Scientist: The target is the protein-export chaperone SecB from Enterococcus faecalis: MATITFKEYYLDKITYKENENYNQESENPLKISTNFNSDILFSKDNVLVSIEAELGDFGDEDCPFKLEVSLNGYFKYTVDKDDSNDVEQLKQLVTQNALAILYPYLRNVVSDVTLKSNRFPAYILPVMNIAELMKKKDSIKIYDIEDLKSND

The starting nanobody is: QVQLVESGGGLVQPGGSLRLSCAASGRGFRLANLNWTAWFRQAPGQGLEAVATILKVGNIIYYADSVKGRFTISRDNSKNTLYLQMNSLRAEDTAVYYCAAFKFGRGGDLYWGQGTLVTVSS

A model of the two together, with the target as the first chain:
Amino acid sequence: MATITFKEYYLDKITYKENENYNQESENPLKISTNFNSDILFSKDNVLVSIEAELGDFGDEDCPFKLEVSLNGYFKYTVDKDDSNDVEQLKQLVTQNALAILYPYLRNVVSDVTLKSNRFPAYILPVMNIAELMKKKDSIKIYDIEDLKSND
Amino acid sequence: QVQLVESGGGLVQPGGSLRLSCAASGRGFRLANLNWTAWFRQAPGQGLEAVATILKVGNIIYYADSVKGRFTISRDNSKNTLYLQMNSLRAEDTAVYYCAAFKFGRGGDLYWGQGTLVTVSS
């Protein structure tokens, strides 16, 4: 069993820009594509997480804006002494939990920024298993500092 | 192109002090933009040990228990340099010290220096 402790998150980047190619006379529904990426760094019991969201596509005339958000989270984790020593399974579990904790904060930032535009309805990221979605899309990269030191 | 170069190692007596420097260089390579920077050490016959870690926003998230109160990690963004101030040195601090840095995104880049030797001996 691994216990994860959320220590803090901080906002790294927000960019918002209206799509100059948006057709303001269109009666089509607004189209806002979403793309997520995450990097996870393990260093002993420390876990640093990045989750990046890209919303929108300037090339789509039905897309009203492009929004990029990068959130960083810092966690610690502990391992029950009775647990398996399967390091890879442990990292996957910690990663899933860390992303699940950060996702609601990402949703809040996206909602706040899009609402403040005062030009389009606020966009609210759906409730979902974000870790499962990103895993299916191979958009999570996990690093351990002990494994990354060159030994060549 | 991108380099981390440690300096400041050497021979010192127990109780002495050293300050290690890790100078970053390369086109557009700035420590202030990196998500994670740290000092590691490897004593003879031992594995790699994390010594101290500092995040992009400047908060210090880690000191090894064996160095708490004696070592201080810091970063000078104007000089693009990471420091490790080591005070009250002990024989068990003898190791090769490495500077490391990591930037999230775009393939996740990890950078290591070549190391600088610190020997604490009478």

Colleague: All structures and changes in binding here are computed, not measured.

Scientist: The first round puts isoleucine in place of the binder's Trp36 and histidine in place of its Phe104. Both originals touch the target's Leu41 and Leu48. What happens?

Colleague: The design ranks lower, so the start remains the reference. No reliable pose emerges, perhaps because those leucines lose hydrophobic cover.

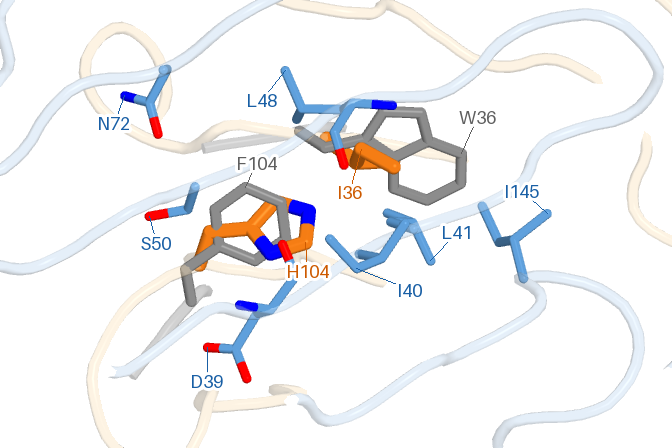
Isoleucine and histidine (orange) in place of Trp36 and Phe104 (gray), with target residues including Leu41 and Leu48 in blue. These views use one predicted model apiece and draw its polar contacts as dashes; the text goes by what most predictions agree on, which may be fewer bonds.

Scientist: What about leucine in place of Ile61, which contacts target Asn46 and Tyr74, and aspartate in place of Gly107, whose backbone hydrogen-bonds to target Tyr143?

Colleague: The ranking hardly moves, and the reference stays. Leucine keeps both contacts, while aspartate loses the bond and grazes target Lys141, suggesting that bond is dispensable.

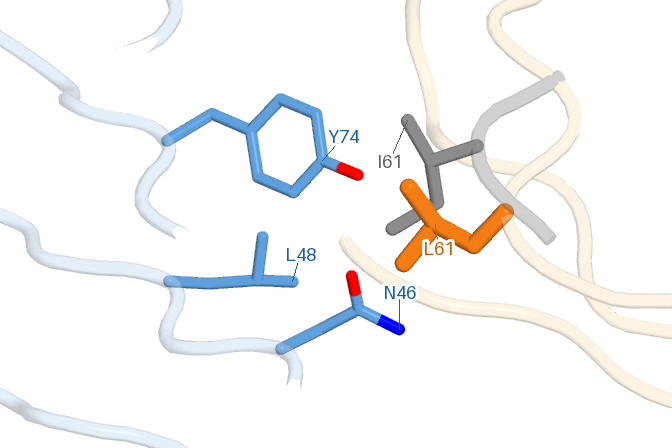
Leucine in place of Ile61, with target Asn46, Leu48 and Tyr74.

Scientist: And arginine in place of Gly58, with leucine in place of both Phe102 and Gly108? Gly58 has no steady partner, Phe102 touches target Leu41 and Tyr143, and Gly108 brushes that tyrosine.

Colleague: A large predicted gain makes this the reference. Arg58 forms a salt bridge with target Glu8, both leucines meet Leu41, and Leu108 also covers Tyr143. The charge pair plausibly helps, though no mutation is isolated.

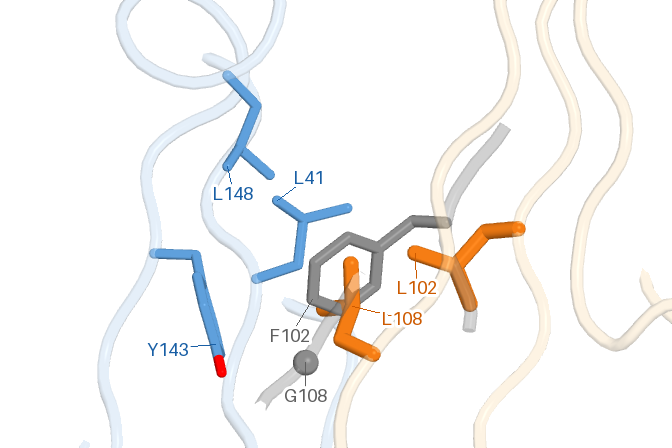
Leucine in place of Phe102 and Gly108, with target Leu41 and Tyr143.

Scientist: Then glycine in place of that Leu108, and glycine in place of Asp109, which has no stable contact?

Colleague: The modelled interface improves, and both carry forward. The pose shifts: Gly108 has no steady partner, Gly109 grazes target Tyr143, and binder Trp36 trades target Leu48 for Ile145 and Leu148. Added flexibility may let CDR3 settle better.

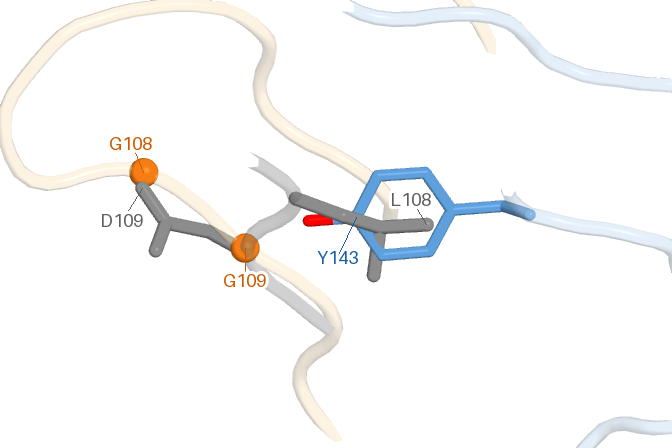
Glycine in place of Leu108 and Asp109 near target Tyr143, with the old binder overlaid on the new pose.

Scientist: Next come phenylalanine in place of Tyr62, tyrosine in place of Phe104 and glycine in place of Leu110. On the target, the originals respectively hydrogen-bond to Lys44, cover the strand surface around Leu41, and touch Leu148.

Colleague: That ranks far worse, with no dependable pose. Losing a hydrogen bond and a hydrophobic side chain could contribute, as could burying a hydroxyl.

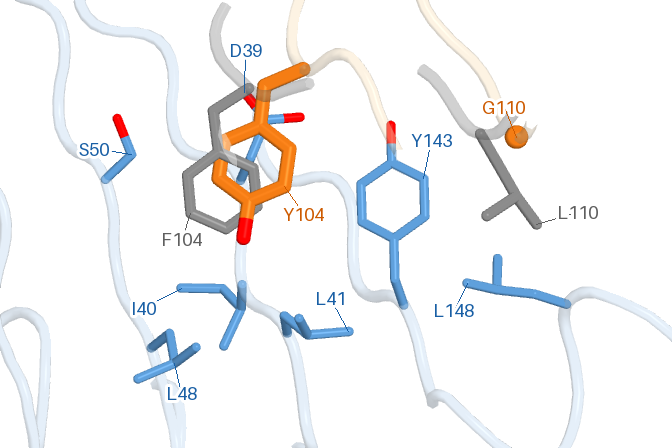
Tyrosine in place of Phe104 and glycine in place of Leu110, with target Leu41 and Leu148.

Scientist: How about serine in place of Leu55, which rests against target Asn46, and isoleucine in place of Leu110, beside target Leu148?

Colleague: Predicted affinity decreases. Isoleucine retains its partner, while serine only skims target Leu48 and may be too small to fill the space.

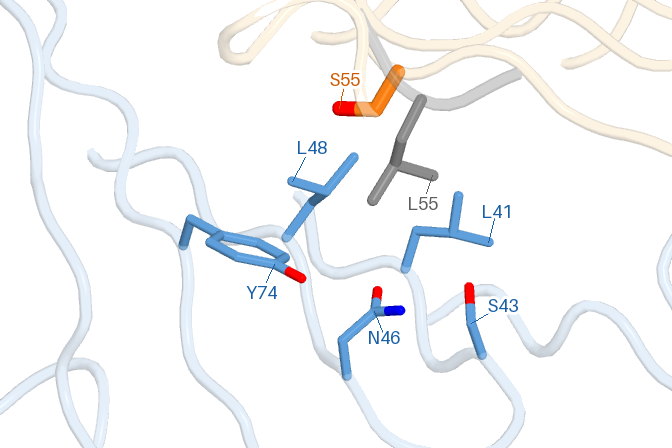
Serine in place of Leu55, with target Asn46 and Leu48.

Scientist: Take serine in place of Trp36, histidine in place of Arg58 and tryptophan in place of Phe104. The old aromatics share target Leu41, Trp36 also hydrogen-bonds to target Ser43, and the arginine pairs with target Glu8.

Colleague: The predicted loss is large. Trp104 still lies on the target's strands, but Ser36 scarcely reaches Leu41 and Ile145, and His58 meets target Tyr74 without a salt bridge. Two anchors probably weaken together.

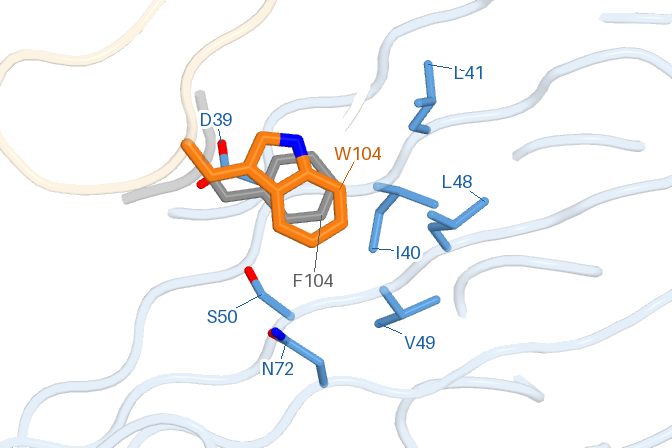
Tryptophan in place of Phe104, with target Asp39, Leu48, Ser50 and Asn72.

Scientist: What of phenylalanine in place of Leu102, now touching target Leu41 and Tyr143, and tyrosine in place of Gly109, which grazes the latter?

Colleague: It ranks much lower. Phe102 keeps both partners and Tyr109 finds no steady one. The contacts explain little, though the loop may resist added bulk.

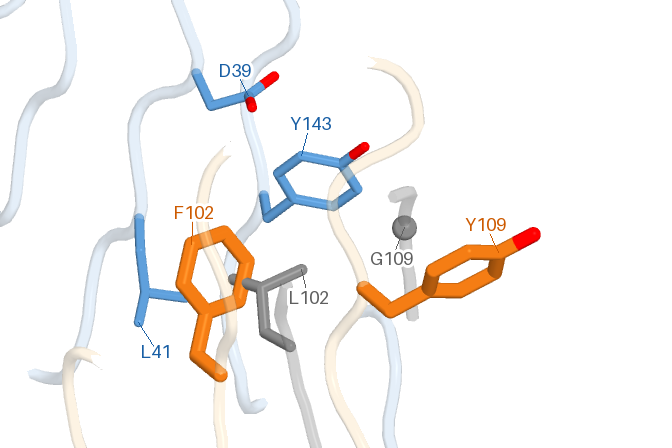
Phenylalanine in place of Leu102 and tyrosine in place of Gly109, with target Leu41 and Tyr143.

Scientist: Now lysine in place of Arg58, histidine in place of Ile60 and tyrosine in place of Gly105? Their target partners are Glu8, Tyr74 and, through a backbone hydrogen bond, Asp39.

Colleague: The modelled interface deteriorates sharply. Those contacts survive, and Tyr105 adds hydrogen bonds to target Asp12 and Asn72, so the cause is unclear. Position 105 may need glycine's backbone freedom.

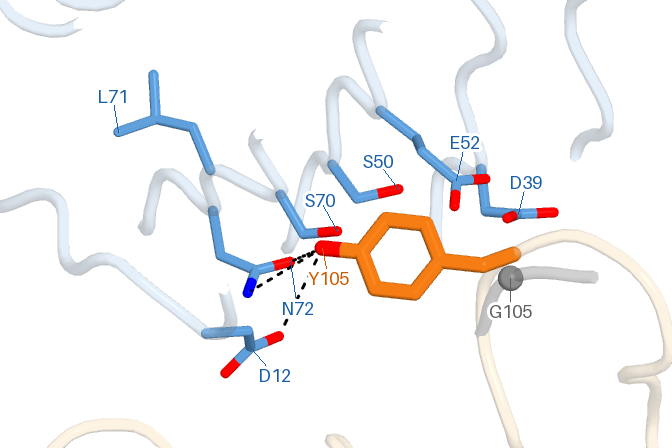
Tyrosine in place of Gly105, with target Asp12, Asp39 and Asn72.

Scientist: And phenylalanine in place of Leu55, next to target Asn46, with serine in place of Arg106, which salt-bridges target Glu54?

Colleague: This ranks worse. Phe55 adds target Ser43 and Leu48, but Ser106 merely brushes target Glu52. The lost charge pair may outweigh the extra packing.

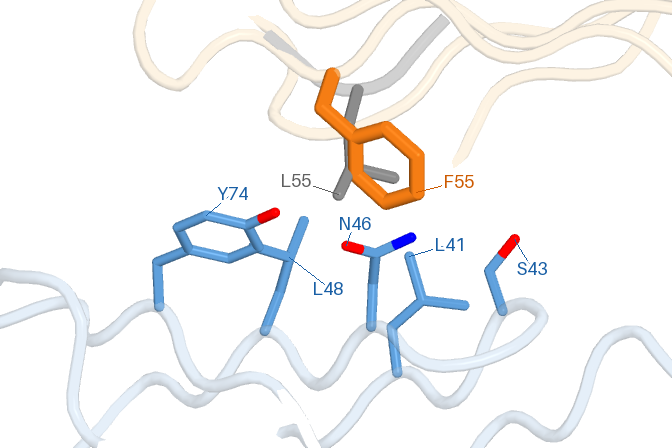
Phenylalanine in place of Leu55, with target Ser43, Asn46 and Leu48.

Scientist: Consider isoleucine in place of Leu102, which contacts target Leu41 and Tyr143, and leucine in place of Phe104, which covers target Asp39, Leu41, Leu48 and Ser50.

Colleague: Predicted affinity increases, giving a new reference. Ile102 keeps only Tyr143, while Leu104 retains the ring's partners and adds that tyrosine. The two aliphatic side chains may fit together more comfortably.

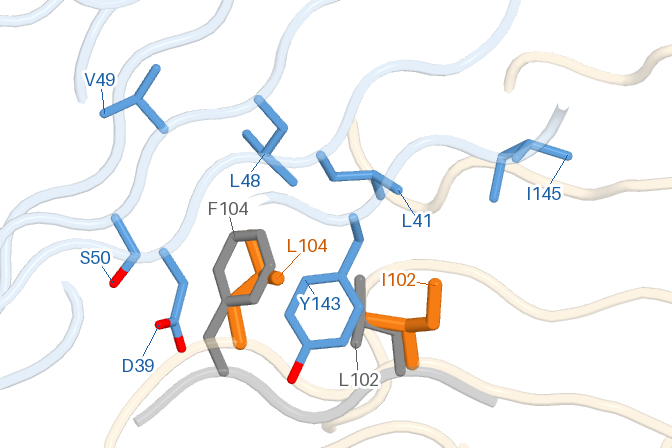
Isoleucine in place of Leu102 and leucine in place of Phe104, with target Leu41, Leu48 and Tyr143.

Scientist: What about isoleucine in place of Arg58, now against target Glu8 and Tyr74, and phenylalanine in place of Ile102, against target Tyr143?

Colleague: The design ranks far lower. Ile58 keeps Tyr74 but cannot form the salt bridge. Phe102 touches target Leu41 and Tyr143 while binder Leu104 loses both, suggesting competition for space.

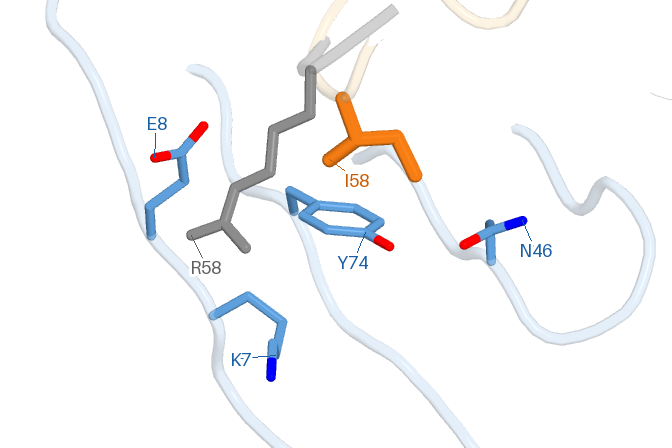
Isoleucine in place of Arg58, with target Glu8 and Tyr74.

Scientist: And lysine in place of that same Arg58, with glutamate in place of Tyr62, which leans on target Lys44?

Colleague: Predicted affinity is about level, so the reference stands. Lysine preserves both of arginine's contacts. Glu62 salt-bridges Lys44 but sits near target Asp45, so attraction and repulsion may cancel.

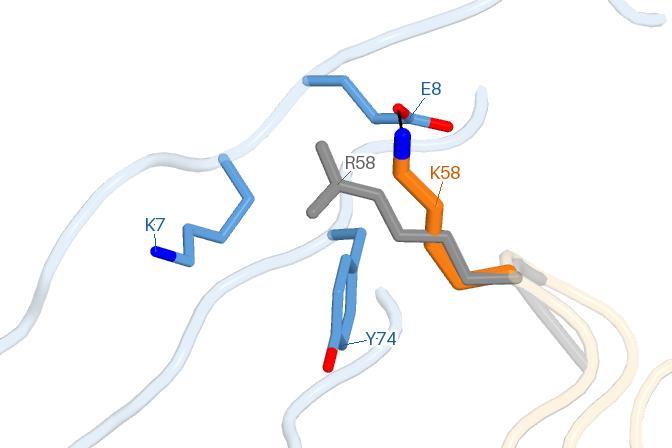
Lysine in place of Arg58, with target Glu8 and Tyr74.

Scientist: Then isoleucine in place of Asn35, which touches target Leu48, and phenylalanine in place of Gly109, just reaching target Tyr143?

Colleague: A large predicted loss follows. Ile35 keeps its contact, Phe109 has no lasting partner, and binder Leu104 leaves target Leu48. Replacing the glycine may distort CDR3.

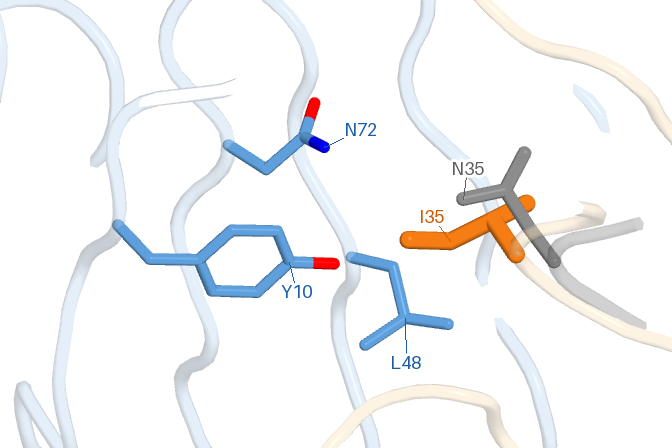
Isoleucine in place of Asn35, with target Tyr10, Leu48 and Asn72.

Scientist: How do methionine in place of Asn35 and glutamine in place of Leu110 fare? The originals meet target Leu48 and Leu148, respectively.

Colleague: They rank much worse. Methionine holds its contact, but glutamine moves to target Tyr143, probably sacrificing useful hydrophobic packing against the helix.

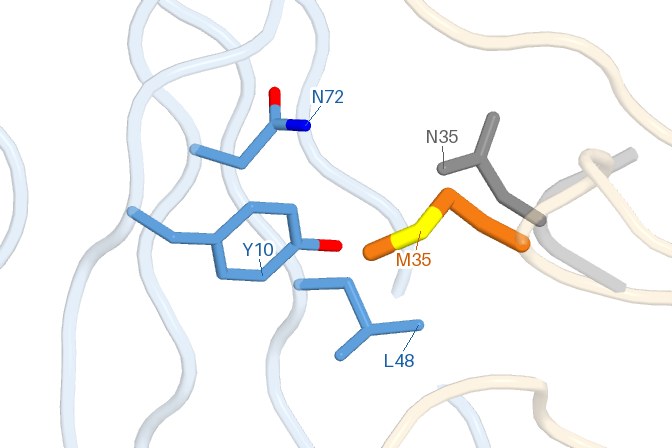
Methionine in place of Asn35, with target Tyr10, Leu48 and Asn72.

Scientist: This round has proline in place of Arg58, serine in place of Gly109 and aspartate in place of Leu110. On the target, the originals pair with Glu8, skim Tyr143 and touch Leu148.

Colleague: Predicted affinity decreases steeply. Pro58 retains only target Tyr74, Ser109 makes a backbone hydrogen bond to Tyr143, and Asp110 shifts there too. That seems poor compensation for leaving Glu8 and Leu148.

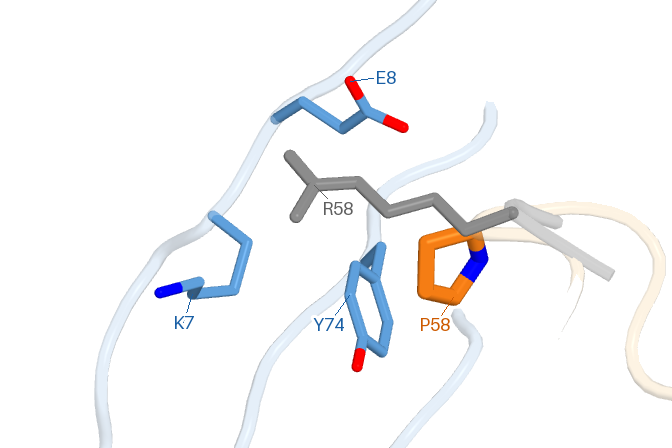
Proline in place of Arg58, with target Glu8 and Tyr74.

Scientist: What of threonine in place of Arg58, the partner of target Glu8, and lysine in place of Leu104, on the target patch around Leu41?

Colleague: The modelled interface deteriorates greatly. The pose shifts, Thr58 loses the salt bridge, and Lys104 pairs with target Asp12 and hydrogen-bonds to Ser70 and Asn72. These polar contacts apparently cannot replace the lost bridge and hydrophobic packing.

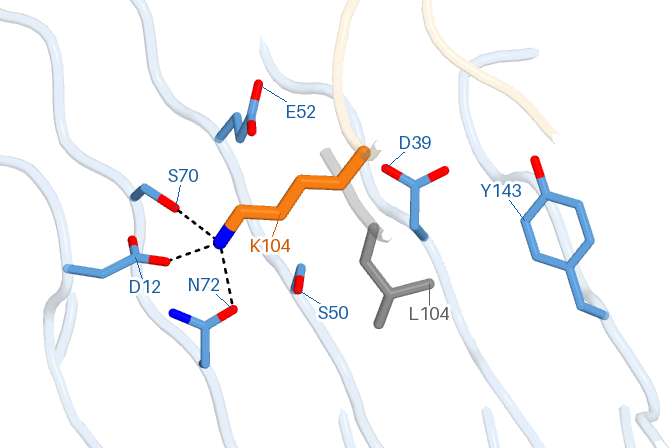
Lysine in place of Leu104, with target Asp12, Ser70 and Asn72.

Scientist: And leucine in place of Arg58, tyrosine in place of Ile60 and tryptophan in place of Leu110, whose target partners include Glu8, Tyr74 and Leu148, respectively?

Colleague: That ranks far lower. On the target, Leu58 touches Glu8 without pairing charges, Tyr60 hydrogen-bonds to Lys76, and Trp110 spans Tyr143, Ile145 and Leu148. Binder Trp36 loses Leu148, so crowding may compound the missing bridge.

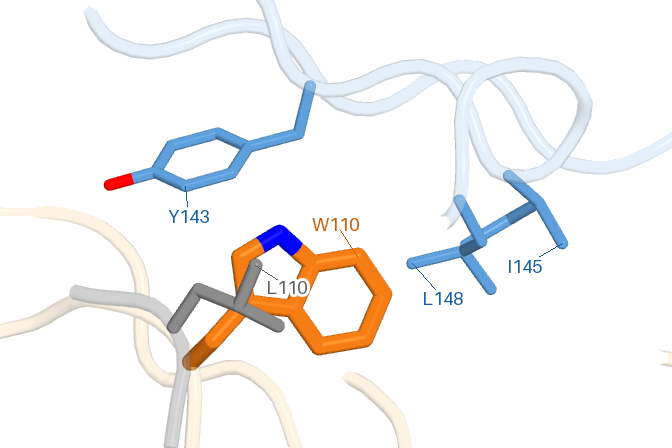
Tryptophan in place of Leu110, with target Tyr143, Ile145 and Leu148.

Scientist: Which design ranks highest overall?

Colleague: The reference from round eleven, far above the start and with a confidently predicted interface. It carries arginine in place of Gly58, isoleucine in place of Phe102, leucine in place of Phe104 and glycine in place of Asp109: QVQLVESGGGLVQPGGSLRLSCAASGRGFRLANLNWTAWFRQAPGQGLEAVATILKVRNIIYYADSVKGRFTISRDNSKNTLYLQMNSLRAEDTAVYYCAAIKLGRGGGLYWGQGTLVTVSS

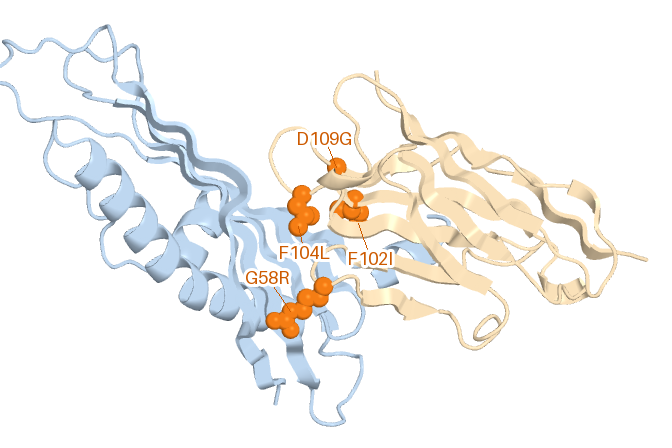
The final complex, with the target pale blue, the binder pale orange and side chains differing from the start as orange spheres.

Scientist: So what does this target want from a binder?

Colleague: The mutations come in groups, so individual roles are inferred. The predictions favor a positive charge at binder position 58, arginine or possibly lysine, facing target Glu8. They favor aliphatic side chains at 102 and 104 over the target's Leu41, Leu48 and Tyr143, with binder Trp36 and Leu110 against the helix bearing Leu148. They also favor keeping the binder's Leu55, Arg106 and glycines at 105 and 109. They disfavor an uncharged residue at 58, a smaller one at 36, polar replacements at 104 or 110, and extra aromatic bulk in CDR3, even when it adds contacts.